Mutational analysis of a minibinder against a thioredoxin-dependent peroxiredoxin

The target was a thioredoxin-dependent peroxiredoxin, an enzyme that reduces peroxides. The site combined a loop and the start of a helix with a neighbouring stretch of strands bearing hydrophobic and basic side chains. All structures and changes in binding described here came from computation, not from experiment.

The target sequence was: MVLSANQPAPDFTLADETGAMRSLSEFRGKPVVLYFYPKDDTPGCTTEACNFRDDYHVYAENGVVILGVSPDSPKSHAKFKAKYNLPFTLLADEEHRVCEMYGVWGRKKFMGREYDGVFRTTFLIDPQGMIVKVWEGVKPEGHSQEVLEALRDWQGASA

The starting minibinder, of 64 residues, was: RKKRRLLTLFVTFDENGRPIVYAKRGENPEPAPGETAILAYVENYDEDYEDEYQKVDPDDVEEQ

At the outset, binder residues V11, P19, V21, P58, V61 and E63 surrounded target F110, and further contacts reached target T42, K108, M111, R113 and Y115. Each mutant was built from and compared with the best design so far, called the reference.

The first mutant was R1->Q + E63->D. Binder R1 had grazed target E141, while E63 had rested on target F110 and hydrogen-bonded to the backbone of M111. The predicted effect was neutral, and the reference was kept. Q1 still grazed E141, but the shorter D63 had no steady contact, suggesting that the glutamate's interactions had contributed little.

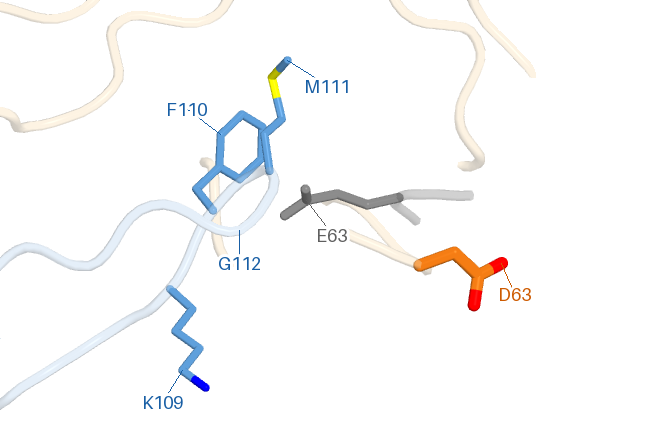
Binder E63->D is shown near target F110 and M111, with the old side chain in gray, the new one in orange and target residues in blue. Throughout, dashed lines are the polar contacts of just the one model drawn; the text counts only contacts that most of the models share.

In R1->M + D59->N, the same peripheral arginine was replaced along with a loop aspartate that had formed a salt bridge with target K108. This mutant was predicted to bind worse and was set aside. It could not be placed reliably on the target. Loss of the aspartate's charge was a plausible cause, although the two mutations were not separated.

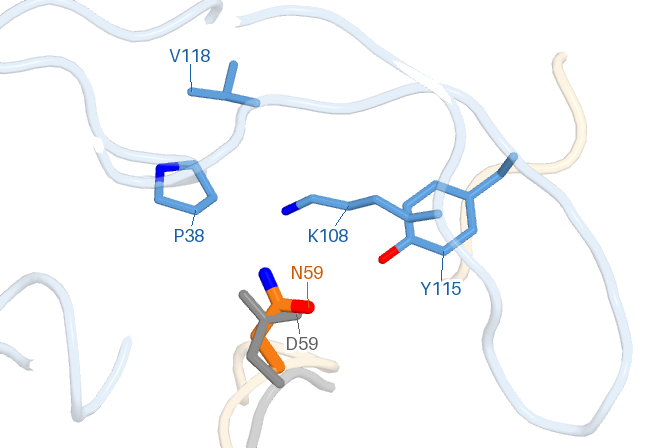
Binder D59->N is shown with target P38, K108, Y115 and V118.

Q54->Y altered a residue in the binder's fourth strand that had only brushed target P43. The predicted effect was positive, and the mutant became the reference. Y54 lay against P43, which binder D60 now also touched, while binder E63 lost its contacts. Aromatic rings often stack favourably on proline, which probably explained the gain.

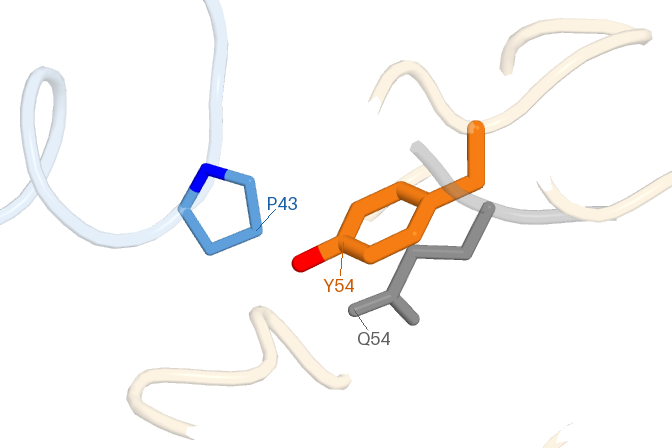
Binder Q54->Y is shown beside target P43.

D59->E lengthened the acidic partner of target K108 by one methylene group. The mutant was far inferior by the score and was discarded. E59 formed salt bridges with both K108 and R120 of the target, but the binder shifted, losing the contacts of its V11, R18 and N44 with target M111, D116 and P43, respectively. Accommodating the longer acid apparently pulled the rest of the interface out of register.

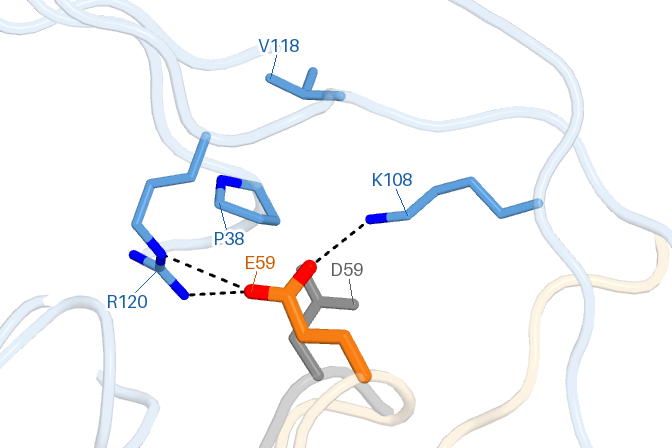
Binder D59->E is shown among target P38, K108, V118 and R120.

D59->A reduced the same salt-bridging side chain to a methyl group. This design was expected to be a much weaker binder and was rejected. No reliable bound arrangement emerged. Together with the asparagine and glutamate variants, it suggested that the position needed both a negative charge and the short reach of aspartate.

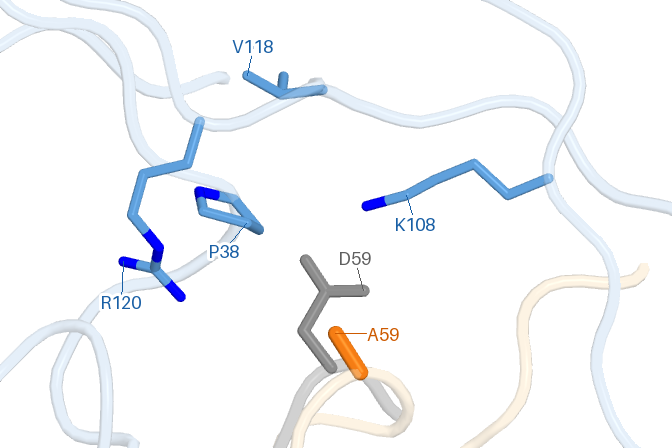
Binder D59->A is shown with target P38, K108, V118 and R120.

R1->M + D60->P changed the arginine near target E141 and a loop residue that had touched target P43 and hydrogen-bonded to the backbone of G44. The predicted effect was strongly negative, so neither mutation was kept. The binder's placement was again uncertain. Proline could not supply that side-chain hydrogen bond and might have distorted the loop, but a contribution from M1 could not be excluded.

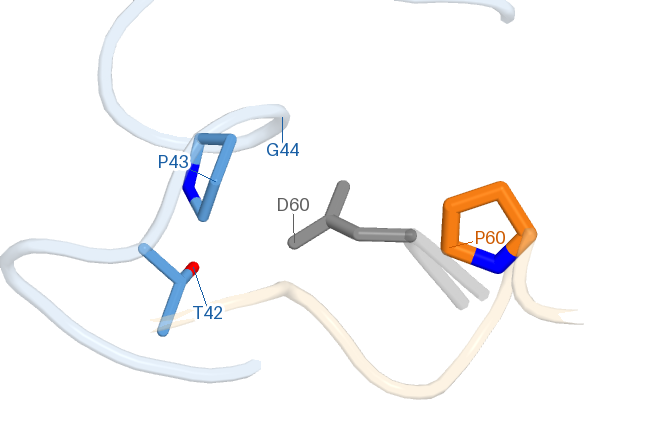
Binder D60->P is shown next to target T42, P43 and G44.

N44->D put a charge on a binder loop residue that had lain against target P43, G44 and T47. The mutant was predicted to bind far worse and was dropped. D44 sat close to target E141, and several contacts elsewhere disappeared, although binder D57 gained a salt bridge with target R120. Repulsion between D44 and E141 probably contributed.

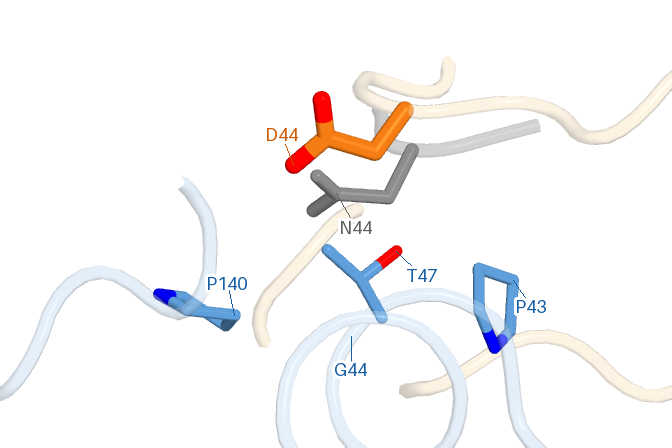
Binder N44->D is shown with target P43, G44, T47 and P140.

L7->V + E63->Y involved a strand residue and a loop residue, neither in steady contact with the target in the reference. The pair was superior by the score, and both were carried forward. V7 made no lasting contact, whereas Y63 settled on target F110 and M111, and binder V56 gained contact with target P43. An aromatic ring plausibly suited that hydrophobic patch, but the gain could not be assigned to either mutation alone.

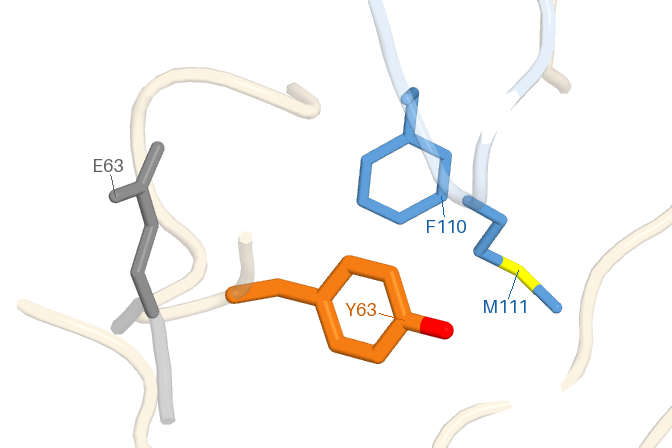
Binder E63->Y is shown with target F110 and M111.

I20->H changed a second-strand residue that had no persistent contact with the target. Predicted binding was essentially unchanged, and isoleucine was retained. The histidine likewise stayed out of the interface, which probably explained the tolerance.

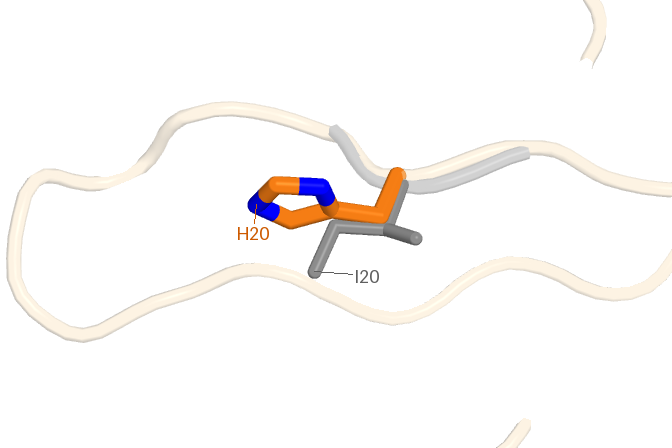
Binder I20->H is shown with no target residue close enough to be drawn.

D51->E extended a loop acid that had paired with target K83 while lying near the like-charged target D41. The mutant was comparable by the score and was not adopted. E51 preserved both the attraction and the repulsion, so length seemed to matter less here than at binder position 59.

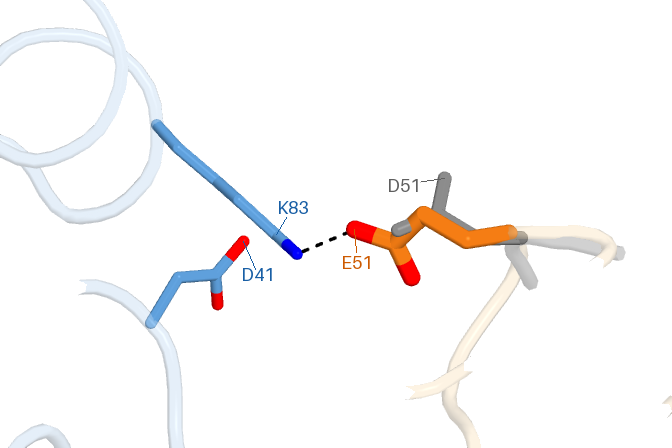
Binder D51->E is shown near target D41 and K83.

K55->P replaced a fourth-strand lysine that had touched target K39, D41 and T42 and hydrogen-bonded to the backbone of D40. The result was expected to be a stronger binder and became the reference. P55 kept only the D41 and T42 contacts, but binder Y49 now rested on target D41 and hydrogen-bonded to both it and K83. Proline may have stiffened the backbone in a shape that brought Y49 into place.

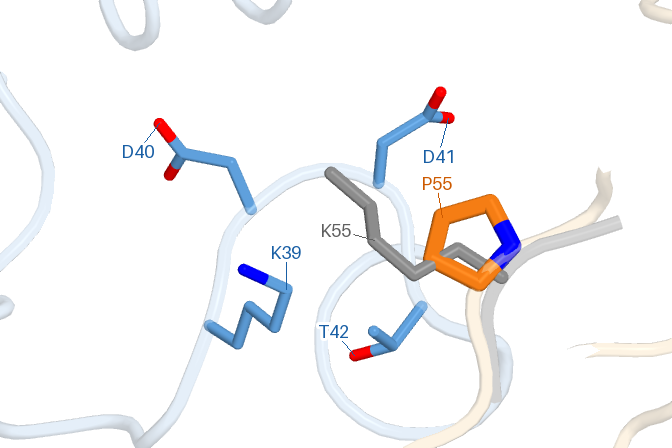
Binder K55->P is shown alongside target K39, D40, D41 and T42.

V11->L + V56->Q exchanged two valines, the first of which had contacted target F110 and M111, and the second target P43. The predicted effect was large and negative, and both valines stayed. L11 touched only F110, and although Q56 still met P43, binder D60 no longer did. New salt bridges to target K79 and R120 did not compensate. Either larger side chain could have disturbed a close fit.

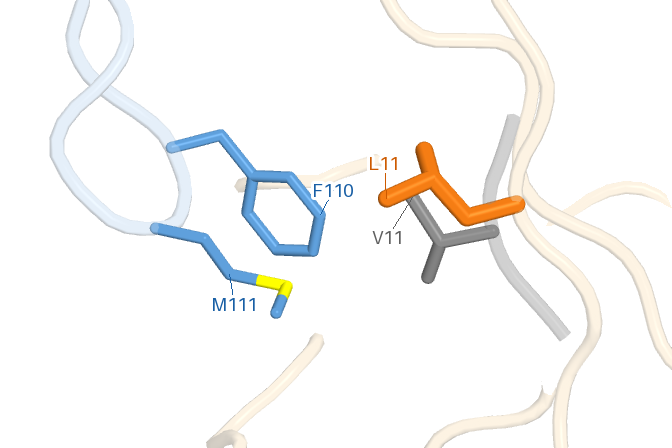
Binder V11->L is shown with target F110 and M111.

R18->A truncated a second-strand arginine that had lain against target W105 and Y115 and hydrogen-bonded to the backbone of D116. The mutant was predicted to bind about as well, leaving the reference in place. A18 retained only the Y115 contact, implying that the arginine's other interactions were dispensable.

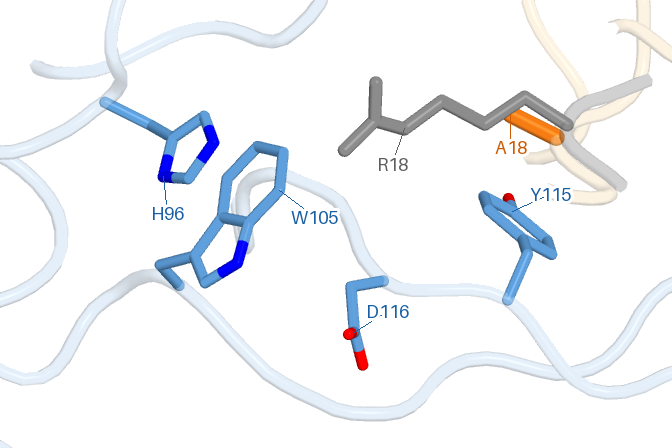
Binder R18->A is shown among target H96, W105, Y115 and D116.

Y54->E substituted an acid for the ring that had covered target P43. A much weaker binder was expected, and tyrosine was kept. E54 scarcely reached the proline, much like the original glutamine. All three residues tried there thus supported the inference that P43 was better met by a broad ring than by a flexible polar chain.

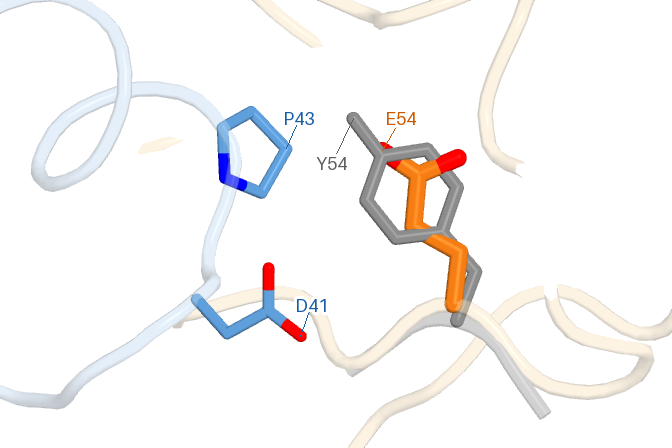
Binder Y54->E is shown with target D41 and P43.

E43->P changed a residue in the binder's third strand that had made only glancing contact with target P43. By the score it was far inferior, and it was discarded. The new proline had no steady contact, and the binder moved: its V42 and N44 left target P43 as Y45 and Y49 arrived, and N44 also left target T47. Since the glutamate had touched so little, an altered backbone was the likelier cause.

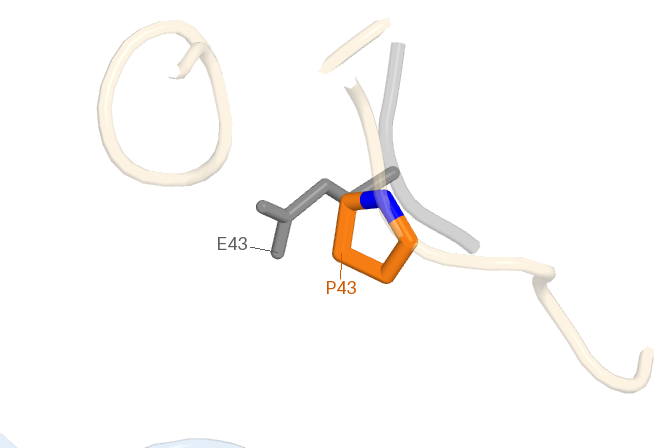
Binder E43->P is shown without target residues, none being near enough to draw.

N44->S shortened the asparagine that in this reference had touched target P43 and T47. Binding was predicted to be far worse, and the mutation was not retained. S44 reached only P43, and binder Y49 lost its interactions with target D41 and K83. Because neutral serine also fared poorly, avoiding a negative charge seemed insufficient, and the size and hydrogen-bonding pattern of the amide probably mattered too.

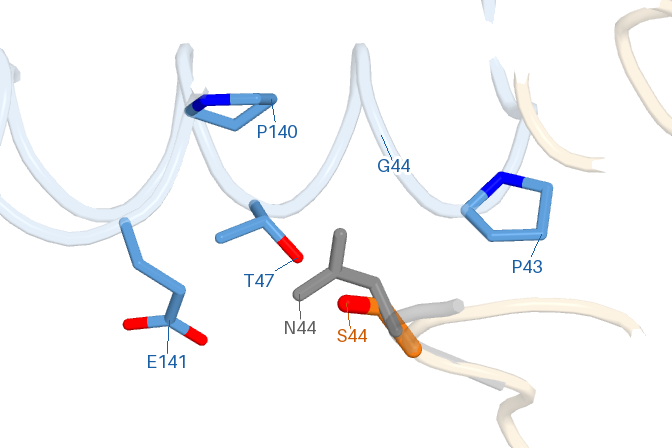
Binder N44->S is shown with target P43, G44, T47, P140 and E141.

V61->L + Y63->E altered loop residues that had contacted target F110 and M111, respectively. The predicted effect was negligible, and the reference stood. L61 remained on F110, E63 had no steady contact, and binder P58 left target Y115. Either Y63 mattered little in this background or leucine offset its loss, a further reason for caution in crediting the tyrosine with the earlier gain.

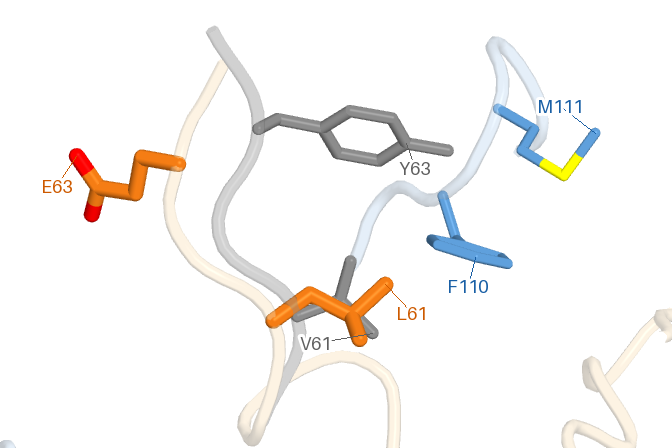
Binder V61->L + Y63->E is shown with target F110 and M111.

The best design overall carried L7->V + Q54->Y + K55->P + E63->Y. It was predicted to bind far better than the starting design, and its interface was modelled with confidence.

Its sequence was: RKKRRLVTLFVTFDENGRPIVYAKRGENPEPAPGETAILAYVENYDEDYEDEYYPVDPDDVEYQ

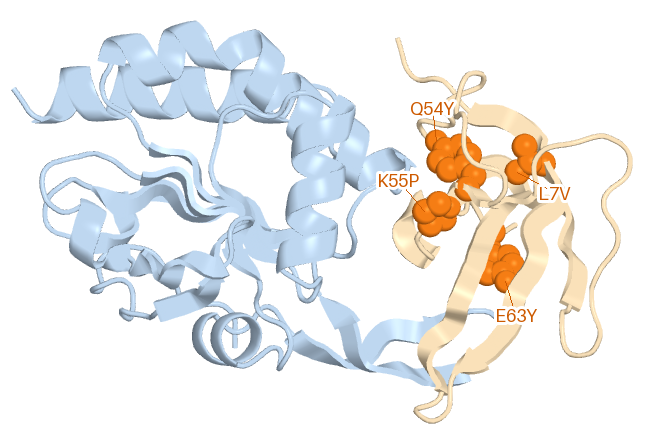
The whole final complex is shown with the target in pale blue, the binder in pale orange and the side chains that differ from the start as orange spheres.

Taken together, the predictions favoured a binder that covered two nonpolar patches. Target F110 and M111 were enclosed by binder V11, P19, V21, I38, P58, V61 and Y63, although none of these was tested alone. Target P43 was met by binder V42, N44, Y54, V56 and D60, with the clearest preferences being an aromatic ring at 54 and asparagine at 44. The predictions also favoured proline at 55, beside target D41 and T42, and aspartate at 59, opposite target K108. Binder positions 18, 20 and 51 tolerated the substitutions tried. The changes predicted to be worth avoiding were lengthening or neutralising D59, an acid at 44 or 54, serine at 44 and proline at 43, together with proline at 60 and larger residues at 11 and 56, for which the evidence came only from double mutants.